# A minibinder against Piroplasmida triosephosphate isomerase

Target, the glycolytic enzyme triosephosphate isomerase from Piroplasmida: MAAIRKRWVGGNWKCNGSFELVSTLAKAFDAFKFDGNAMDVVLFPSNLYITKAMECFDKQRFKIGVQNFSQAKCGAFTGEIAIPMLNELGLEWTLIGHSERRTLFGETDAIVAQKVNTAQQGKLCAAVCIGENLTERESGRVEAVLTTQLDAFMGMVTDWDIVVIAYEPVWAIGTGKVATCEEVREAHQMIRDYMTSKLGSVAETIRIVYGGSVNEQNCQELLHVPNMDGFLVGGKSITPGFTDIMEAAYNVK

Starting binder, 63 residues: MSLEEKFNGDEGDPEFRALFNALTDANSDYNRRQAAGDTSYTEADYQAKRAEIFAEFGVDEPQ

The two are predicted to dock like this:
């Protein structure tokens, strides 16, 4: 089964959370029984609700990750979360380079590279987010932007089995604008081709997921796009509709 | 004024989207210059550009 990549579906809760939300989603998502060895489903609660989510979601189907971490080791970094704390909790996944962190909190490609390096050293799986904004797309710079972002961190990766690329067209995140299948196909193909040119056949094993607006209706069509290995879901990830997205990804031919 | 005070978390607000796009452009420009080895544009210049953008929209930079 050459080049068959395991589906990956992430739920980014962003800055949302309550004990009631955790309990409600745990009940809703539990209704969908699937083989956790056949698909990765990773939930990213806000920090205060990580441990409650670990108690409430079935560990054989759902993994819990962190939205962000500090490169600092434990110590005099008040407010930060460090890799040894994540290791103690048994967390296996993080987000790196999410557009909101790049844009609102000013994370640069250099910071993203440092976080990828730290995650690699800590054997922490990462969904690394890349993507262009509307200005860059309209000016024909998509490939240049994506390859610059990839170049910034690829040299830090020693184990590609623990890296997922999340393509997040910034203009399609949280806006209701939905990238067409052709736009997603083009971007995912650019990413695959570029990584193949740099890594050879290793690139065929790397999962590329779509992180723009996705819902119960458009996810079916998107799953047939070449180089589509799943989704990083935002707003729908804190609703029962996330189950429909998981089912679509699991059952797609 | 904070982002929340001005926009109340409305990601679809056109002015919020304009701010977001401007900040994204500044971030991308800085990354491109660094990848090209442009030592004339420093991190301090980038932070000043971010501050200018937040000020133009009448909001405080989140910390």
């Amino acid at each position: 089964m050459a080049a068959i990549r395991k589906r990956w579906v992430g739920g980014n809760w962003k800055c949302n959370g309550s004990f009631e939300l955790v309990s409600t989603l745990a009940k809703a998502f539990d209704a969908f029984k699937f083989d956790g060895n056949a698909m990765d489903v990773v939930l990213f609660p806000s920090n205060l609700y990580i441990t409650k989510a670990m108690e409430c979601f079935d560990k054989q189907r759902f993994k819990i990750g962190v939205q962000n971490f500090s490169q600092a080791k434990c110590g005099a970094f008040t407010g930060e979360i460090a890799i040894p704390m994540l290791n103690e909790l048994g967390l296996e996944w993080t987000l790196i380079g999410h557009s909101e962190r790049r844009t609102l909190f000013g994370e640069t490609d250099a910071i993203v590279a440092q976080k990828v390096n730290t995650a690699q050293q800590g054997k922490l799986c990462a969904a690394v987010c890349i993507g262009e904004n509307l200005t860059e797309r309209e000016s024909g710079r998509v490939e240049a932007v994506l390859t610059t972002q990839l170049d910034a961190f690829m040299g830090m990766v020693t184990d590609w089995d623990i890296v997922v690329i999340a393509y997040e067209p910034v203009w399609a995140i949280g806006t209701g604008k939905v990238a067409t299948c052709e736009e997603v196909r083009e971007a995912h193909q650019m990413i695959r081709d570029y990584m193949t040119s740099k890594l050879g056949s290793v690139a065929e094993t790397i999962r590329i997921v779509y992180g723009g607006s996705v819902n119960e209706q458009n996810c079916q069509e998107l799953l047939h796009v070449p180089n589509m290995d799943g989704f990083l879901v935002g707003g729908k990830s804190i609703t029962p509709g996330f189950t429909d997205i998981m089912e679509a990804a699991y059952n797609v031919k | 004024m904070s982002l929340e005070e001005k926009f109340n978390g409305d990601e679809g607000d056109p002015e919020f989207r304009a701010l977001f796009n401007a900040l994204t452009d500044a971030n991308s420009d800085y990354n491109r210059r660094q990848a090209a080895g442009d030592t004339s544009y420093t991190e301090a210049d980038y932070q000043a550009k971010r501050a200018e953008i937040f000020a133009e929209f009448g909001v405080d930079e989140p910390q």

The site on the target centred on the stretch from Ser99 to Asp109, partly helix and partly loop. Around it lay the target's Lys14, a patch including Asn133, Thr135 and Glu136, and the segment from Val170 to Thr175. The binder met this surface mainly with helix 1, with further contacts from helix 2 and its loops.

All structures here were computed, and every verdict on binding was inferred from those models, with nothing measured. Each candidate was made by swapping binder residues in the best design so far, initially the starting binder.

## Helix 1 along the target surface

Once Asn27 to Asp and Ser28 to Arg were made, the predicted interaction was severely undermined. Asn27 had hydrogen-bonded to the backbone of the target's Arg102 and Glu107, and Ser28 to the target's Glu136. The candidate had no reliable binding pose. Aspartate lacks the amide hydrogens that asparagine donates, and arginine is much bulkier than serine, so either swap could have been responsible.

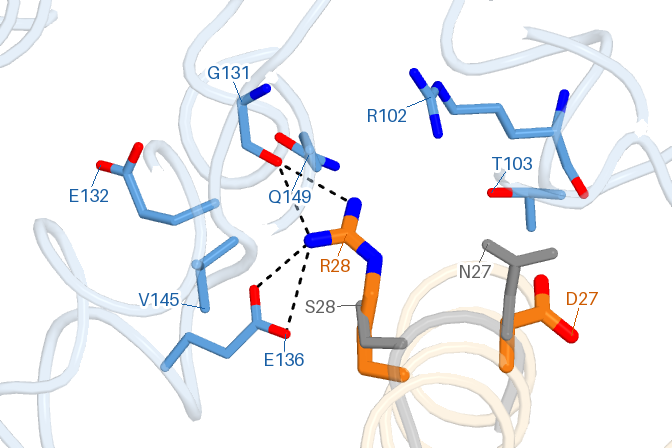
Asn27 to Asp and Ser28 to Arg near the target's Arg102 and Glu136, with old side chains gray, new ones orange and target residues blue. Dashes in these pictures mark polar contacts in a single prediction; the text follows the consensus of the predictions, so the two can differ.

The model suggested that Asn27 to Met alone left affinity far lower than before. Methionine rested against the target's Arg102, Gly106, Glu107 and Thr108, but could not reproduce the backbone hydrogen bonds. Even a new bond from the binder's Arg17 to the backbone of the target's Val170 did not compensate. Position 27 apparently needed polar pairing more than added surface.

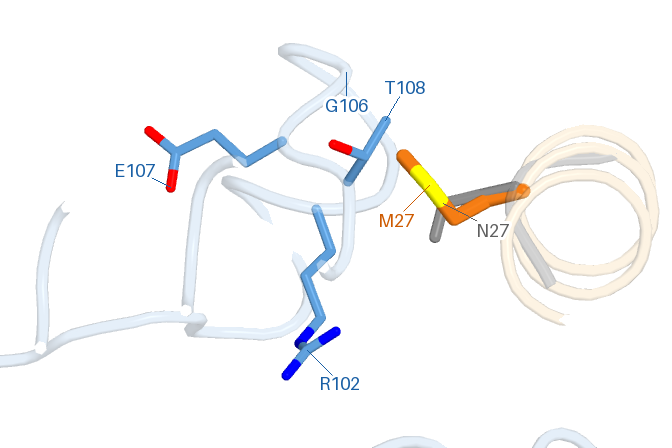
Asn27 to Met beside the target's Arg102, Gly106, Glu107 and Thr108.

Arg17 to Glu with Arg32 to Val was expected to lower affinity. Arg17 had lain against the target's Thr175, which glutamate only grazed. Valine removed a positive charge from near the target's Arg141 but made no lasting contact. Any relief from repulsion was evidently outweighed, although the two effects could not be separated.

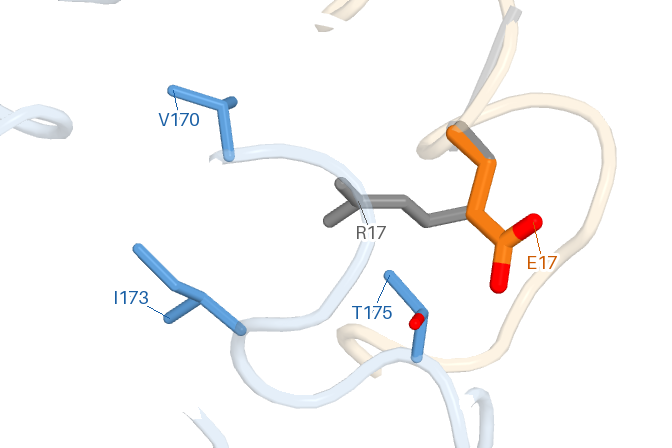
Arg17 to Glu near the target's Val170, Ile173 and Thr175.

With Tyr30 to Pro, the predicted interaction was greatly weakened. The tyrosine had leaned on the target's Thr108, and without it the binder found no dependable pose. Proline has no backbone hydrogen to donate and tends to kink a helix, so the damage may have reflected distortion as well as the missing ring.

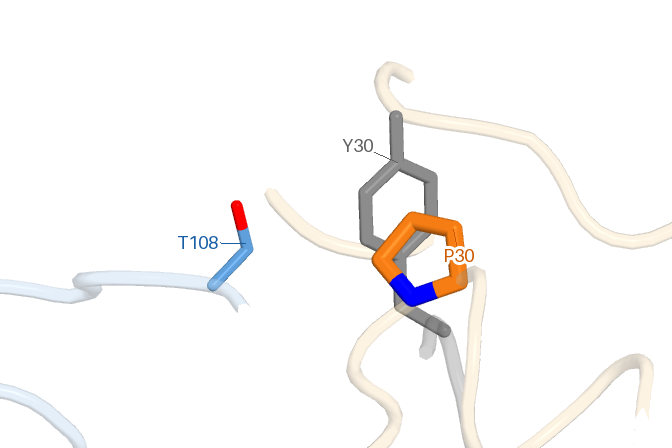
Tyr30 to Pro next to the target's Thr108.

The model suggested that Leu23 to Pro with Tyr30 to Arg left affinity much lower. The original residues had covered the target's Thr103 and Thr108, respectively, and the candidate could not be placed with confidence. A proline within helix 1 was again a plausible cause, but trading an aromatic ring for a flexible, charged chain may also have contributed.

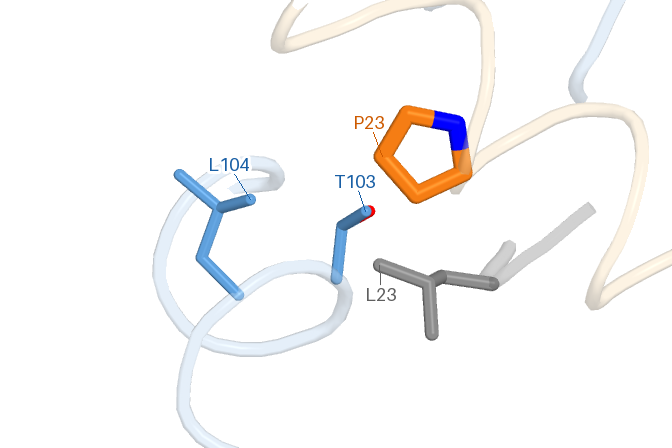
Leu23 to Pro near the target's Thr103 and Leu104.

Asn31 to Lys was expected to lower affinity sharply. Asparagine had contacted the target's Thr108 and Asp109 and hydrogen-bonded to the latter's backbone. Lysine formed a salt bridge with Asp109 instead, but also brought positive charge near the target's Arg102. The binder's Asn27 lost its bonds to the target backbone, and its Thr24 lost the bond to the target's Thr103. The salt bridge seemed a poor trade for that network, despite small gains elsewhere.

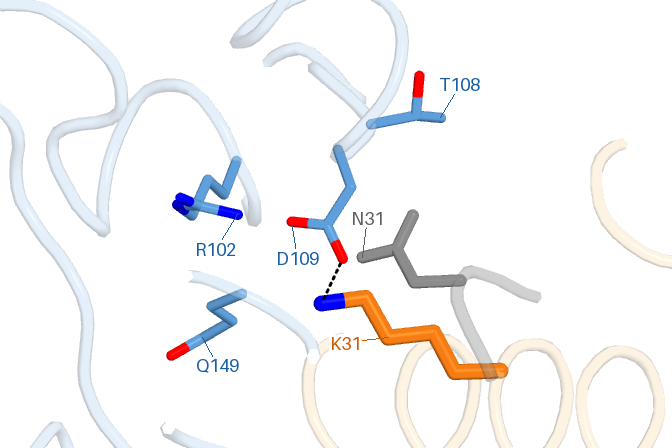
Asn31 to Lys among the target's Arg102, Thr108 and Asp109.

## Helix 2, the N-terminal loop and the hydrophobic patch

Once Arg17 to Phe and Arg50 to His were made, the modelled interaction was weakened. Phenylalanine kept the contact with the target's Thr175. On helix 2, Arg50 had hydrogen-bonded to the backbone of the target's Thr103 and Leu104, whereas histidine retained the Thr103 bond and the contact with the target's Gly106. Arginine's longer reach and multiple donors probably suited this backbone better, though neither swap was tested alone.

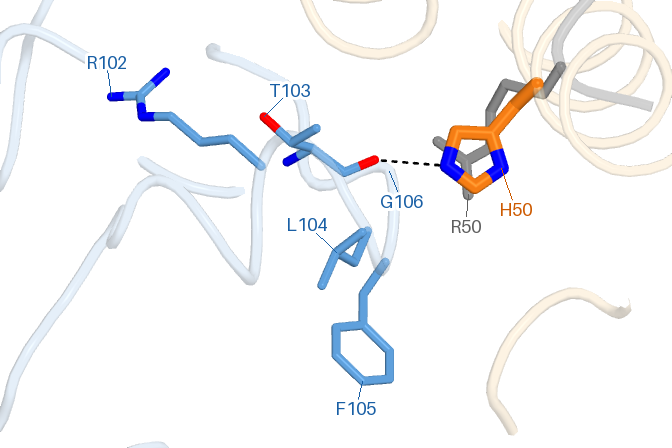
Arg50 to His beside the target's Thr103, Leu104 and Gly106.

The model suggested that Glu11 to Asn with Leu23 to Phe left affinity far below its previous level. Glu11 had sat near the like charge of the target's Glu100, and Leu23 against the target's Thr103. No trustworthy pose emerged. Since removing a repulsion seemed unlikely to hurt, crowding by the larger ring at position 23 was the likelier, though unproven, explanation.

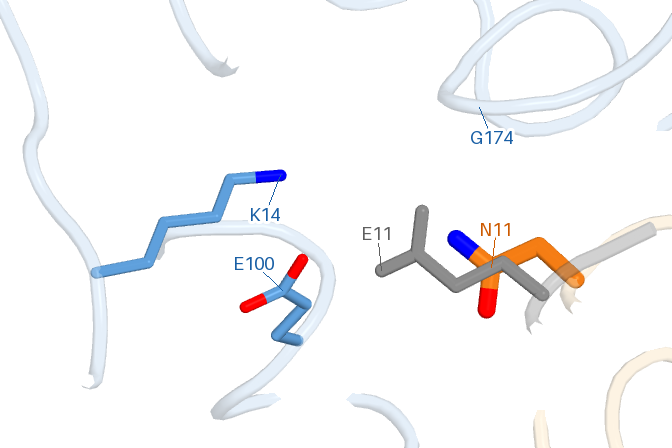
Glu11 to Asn near the target's Lys14, Glu100 and Gly174.

Phe20 to Arg was expected to lower affinity. The ring had nestled against the target's Thr103, Leu104 and Val170, while arginine only skimmed the target's Ser99, Glu100, Thr103 and Leu104. The binder's Thr24 also lost its hydrogen bond to Thr103. This largely nonpolar patch appeared to prefer a hydrophobic ring, even with an acidic residue at its rim.

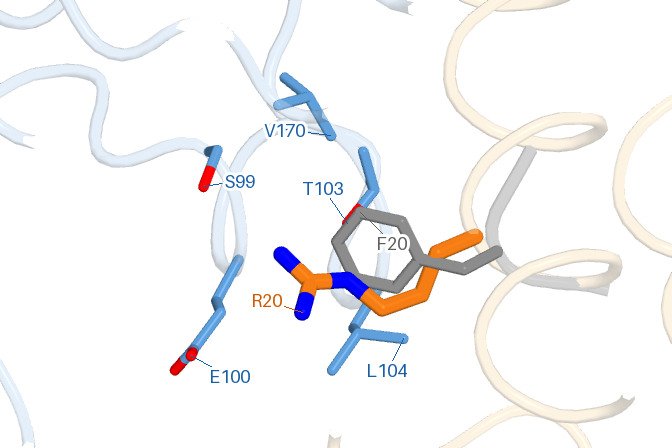
Phe20 to Arg facing the target's Glu100, Thr103, Leu104 and Val170.

Once Glu11 to Lys and Thr24 to Asn were made, the predicted interaction was strengthened. Lys11 replaced the repulsion from the target's Glu100 with a salt bridge, although it lay near the target's Lys14. Thr24 had hydrogen-bonded to the target's Thr103 and rested on its Asn133; the longer Asn24 bonded to both. Either change could have helped, and both were carried forward in the best design so far.

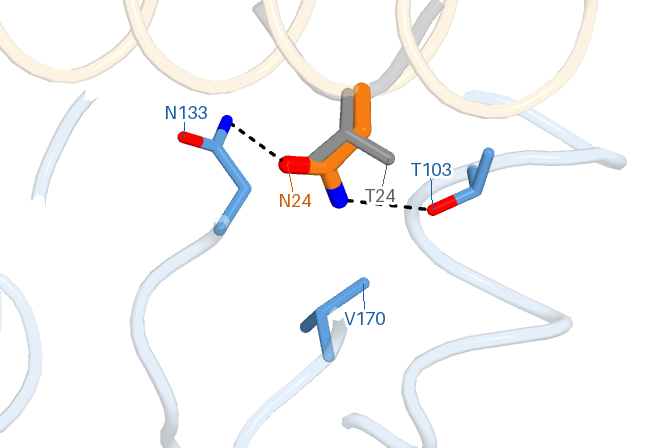
Thr24 to Asn among the target's Thr103, Asn133 and Val170.

## The middle of helix 1 and the binder's ends

The model suggested that Asn24 to Ser with Pro62 to Asp left affinity about where it was. Serine kept the hydrogen bond to the target's Asn133 but lost its Thr103, and Asp62 gave up proline's contact with the target's Phe105. A new bond from the binder's Asp25 to the target's Thr135 may have offset these losses. Neither swap was kept.

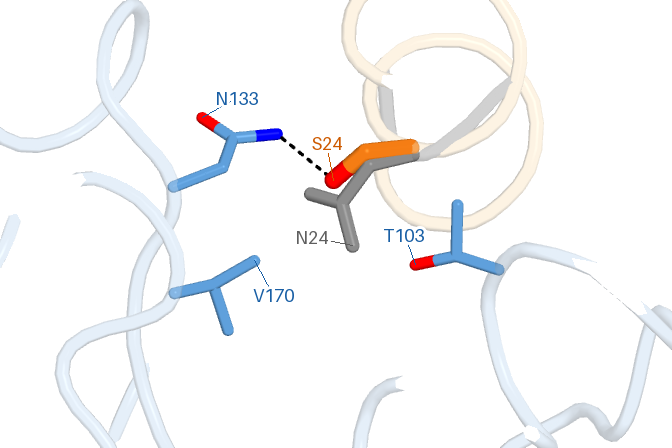
Asn24 to Ser near the target's Thr103, Asn133 and Val170.

Asn27 to Asp with Ser28 to Lys was expected to lower affinity steeply. Asn27 had been bonded to the backbone of the target's Arg102 and Glu107, and Ser28 to its Glu136. As with the earlier aspartate and arginine pair, no convincing pose was found. A positive charge near Glu136 was not enough to sustain this combination.

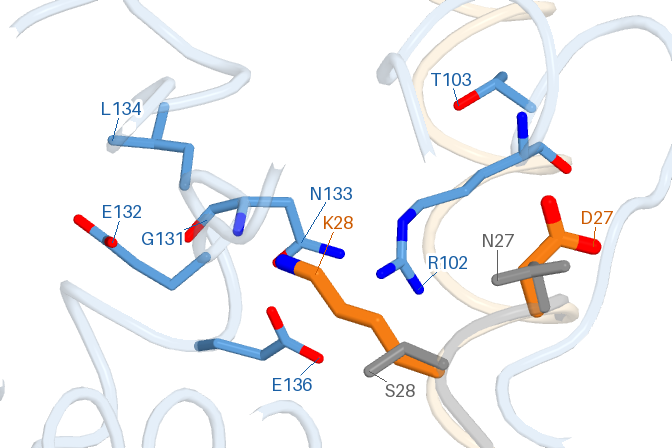
Asn27 to Asp and Ser28 to Lys, laid onto the earlier design's pose near the target's Arg102 and Glu136.

After Lys11 to Gln and Phe20 to His, the predicted interaction was diminished. Glutamine lost the salt bridge and merely brushed the target's Glu100 and Gly174. Histidine, smaller and more polar than phenylalanine, held on to the target's Thr103 but not Leu104 or Val170. The result fitted a preference for a hydrophobic ring at position 20, but the lost charge pair could also have explained it.

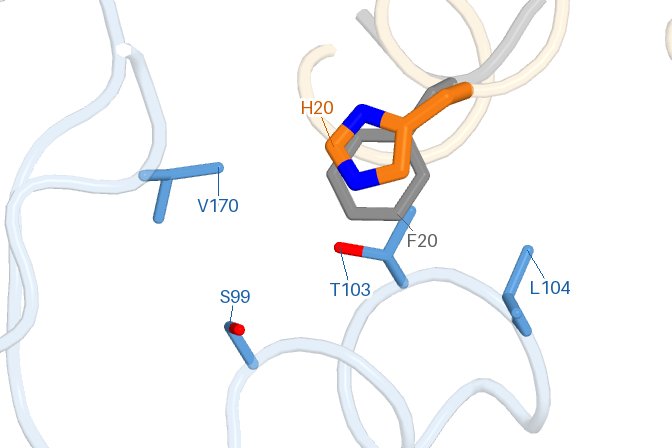
Phe20 to His facing the target's Thr103, Leu104 and Val170.

The model suggested that Glu4 to Tyr left affinity higher than before. The glutamate, in the N-terminal loop, had made no consistent contact, and tyrosine only grazed the target's Phe105. Elsewhere, the binder's Phe16 settled on the target's Leu104 and its Phe20 on the target's Glu100, while its Asn24 stopped packing against the target's Asn133. The benefit may therefore have been largely indirect. Tyr4 joined the best design so far.

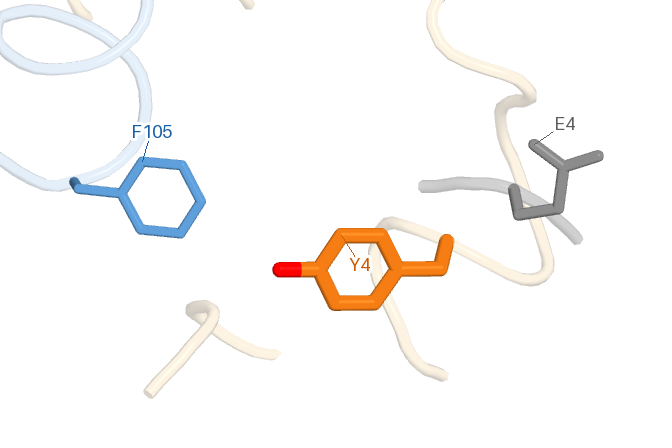
Glu4 to Tyr near the target's Phe105.

Asn21 to Asp with Glu61 to Asp was expected to raise affinity. Neither position touched the target consistently, before or after, so direct contacts did not explain the gain. The binder's Arg17 did acquire hydrogen bonds to the backbone of the target's Val170 and Ile173. Asp21, about a helical turn away, might have helped orient it, but this was conjecture. Both swaps were carried forward.

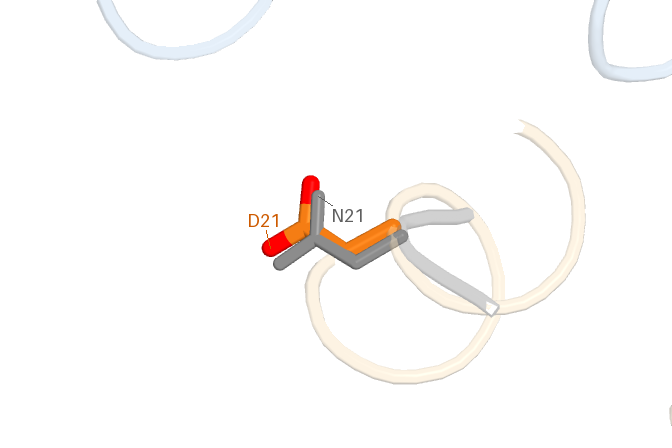
Asn21 to Asp, with no target residue close enough to be drawn.

## Helix 2 and the polar face of helix 1

Once Tyr30 to Thr and Arg50 to Glu were made, the predicted interaction was badly undermined, and the binder had no credible pose. Tyr30 had covered the target's Thr108, and Arg50 had bonded to the backbone of its Thr103 and Leu104. Threonine offers much less surface, and glutamate cannot donate hydrogen bonds to backbone carbonyls, so both swaps were suspects.

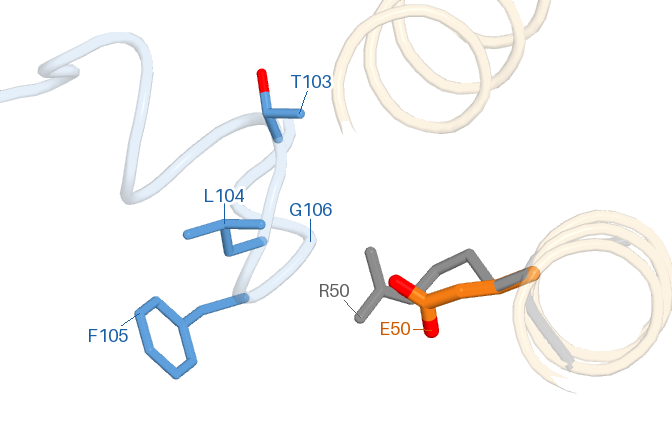
Arg50 to Glu, laid onto the earlier design's pose beside the target's Thr103, Leu104 and Gly106.

The model suggested that Asn24 to Ser with Lys49 to Arg left affinity essentially unchanged. Position 49 stayed clear of the target. Serine gave up the contacts with the target's Thr103 and Val170 but kept the bond to its Asn133, and the binder's Asp25 again bonded to the target's Thr135. Position 24 seemed to accept either polar residue, and the best design so far was retained.

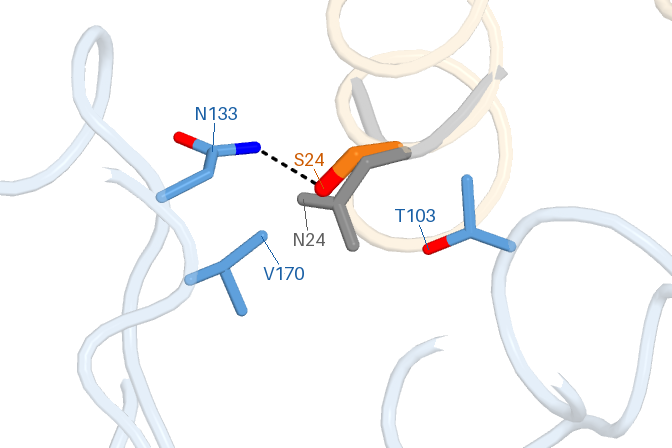
Asn24 to Ser beside the target's Thr103, Asn133 and Val170.

Asp25 to Leu with Ser28 to Leu was expected to lower affinity greatly. The original residues had hydrogen-bonded to the target's Asn133 and Glu136, respectively. Leu25 instead lay on the target's Asn133 and Thr135, Leu28 met its Val145, and the binder's Phe16 lost contact with the target's Leu104. Nonpolar side chains probably left polar target groups without partners.

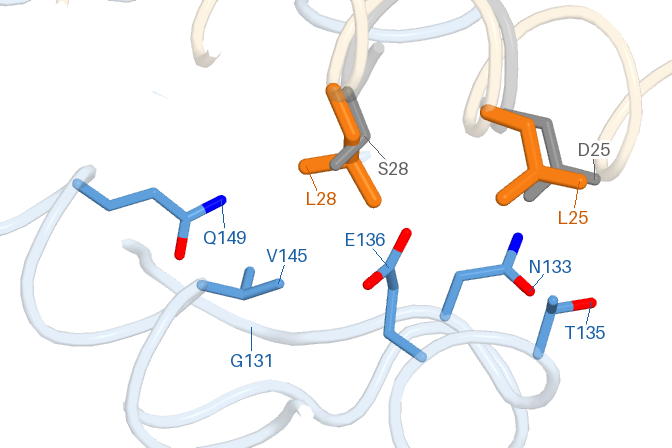
Asp25 to Leu and Ser28 to Leu near the target's Asn133, Thr135, Glu136 and Val145.

## What the target wants from a binder

The best design overall carried Glu4 to Tyr, Glu11 to Lys, Asn21 to Asp, Thr24 to Asn and Glu61 to Asp. Its interface was confidently modelled, and its predicted binding was far better than that of the start.

Final binder: MSLYEKFNGDKGDPEFRALFDALNDANSDYNRRQAAGDTSYTEADYQAKRAEIFAEFGVDDPQ

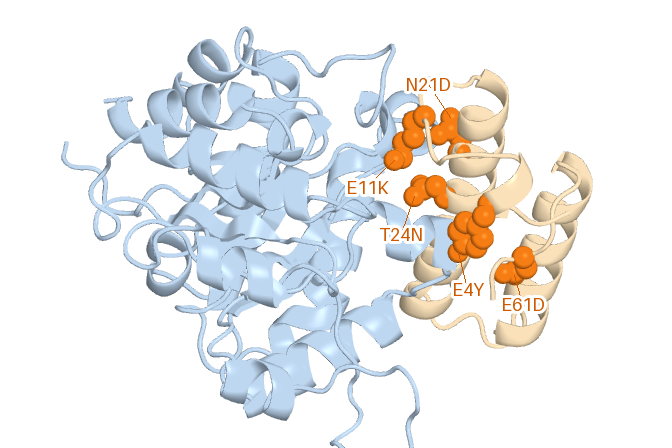
The whole final complex, with the target pale blue, the binder pale orange and side chains that differ from the start as orange spheres.

The predictions favored a hydrophobic patch bordered by well-placed hydrogen bonds. Single swaps supported the binder's Asn27 and Asn31, whose compact amides paired with the target backbone at Arg102, Glu107 and Asp109, and the binder's Phe20, whose ring covered the target's Thr103, Leu104 and Val170. They also favored tyrosine over glutamate at binder position 4, and over proline at position 30.

Evidence from paired swaps was less certain. It favored the binder's Arg17 and Arg50 as long donors to the target backbone, Lys11 opposite the target's Glu100, and Leu23 against the target's Thr103. Facing the target's Asn133 and Glu136, it favored small polar binder residues: asparagine or serine at 24, aspartate at 25 and serine at 28. Aspartates at 21 and 61 helped as a pair, without direct contact.

The models argued against prolines within helix 1, polar or charged replacements for Phe20, and long or greasy side chains in place of short hydrogen-bonding ones. A new salt bridge or extra packing was not predicted to pay when it cost the bonds to the target's backbone.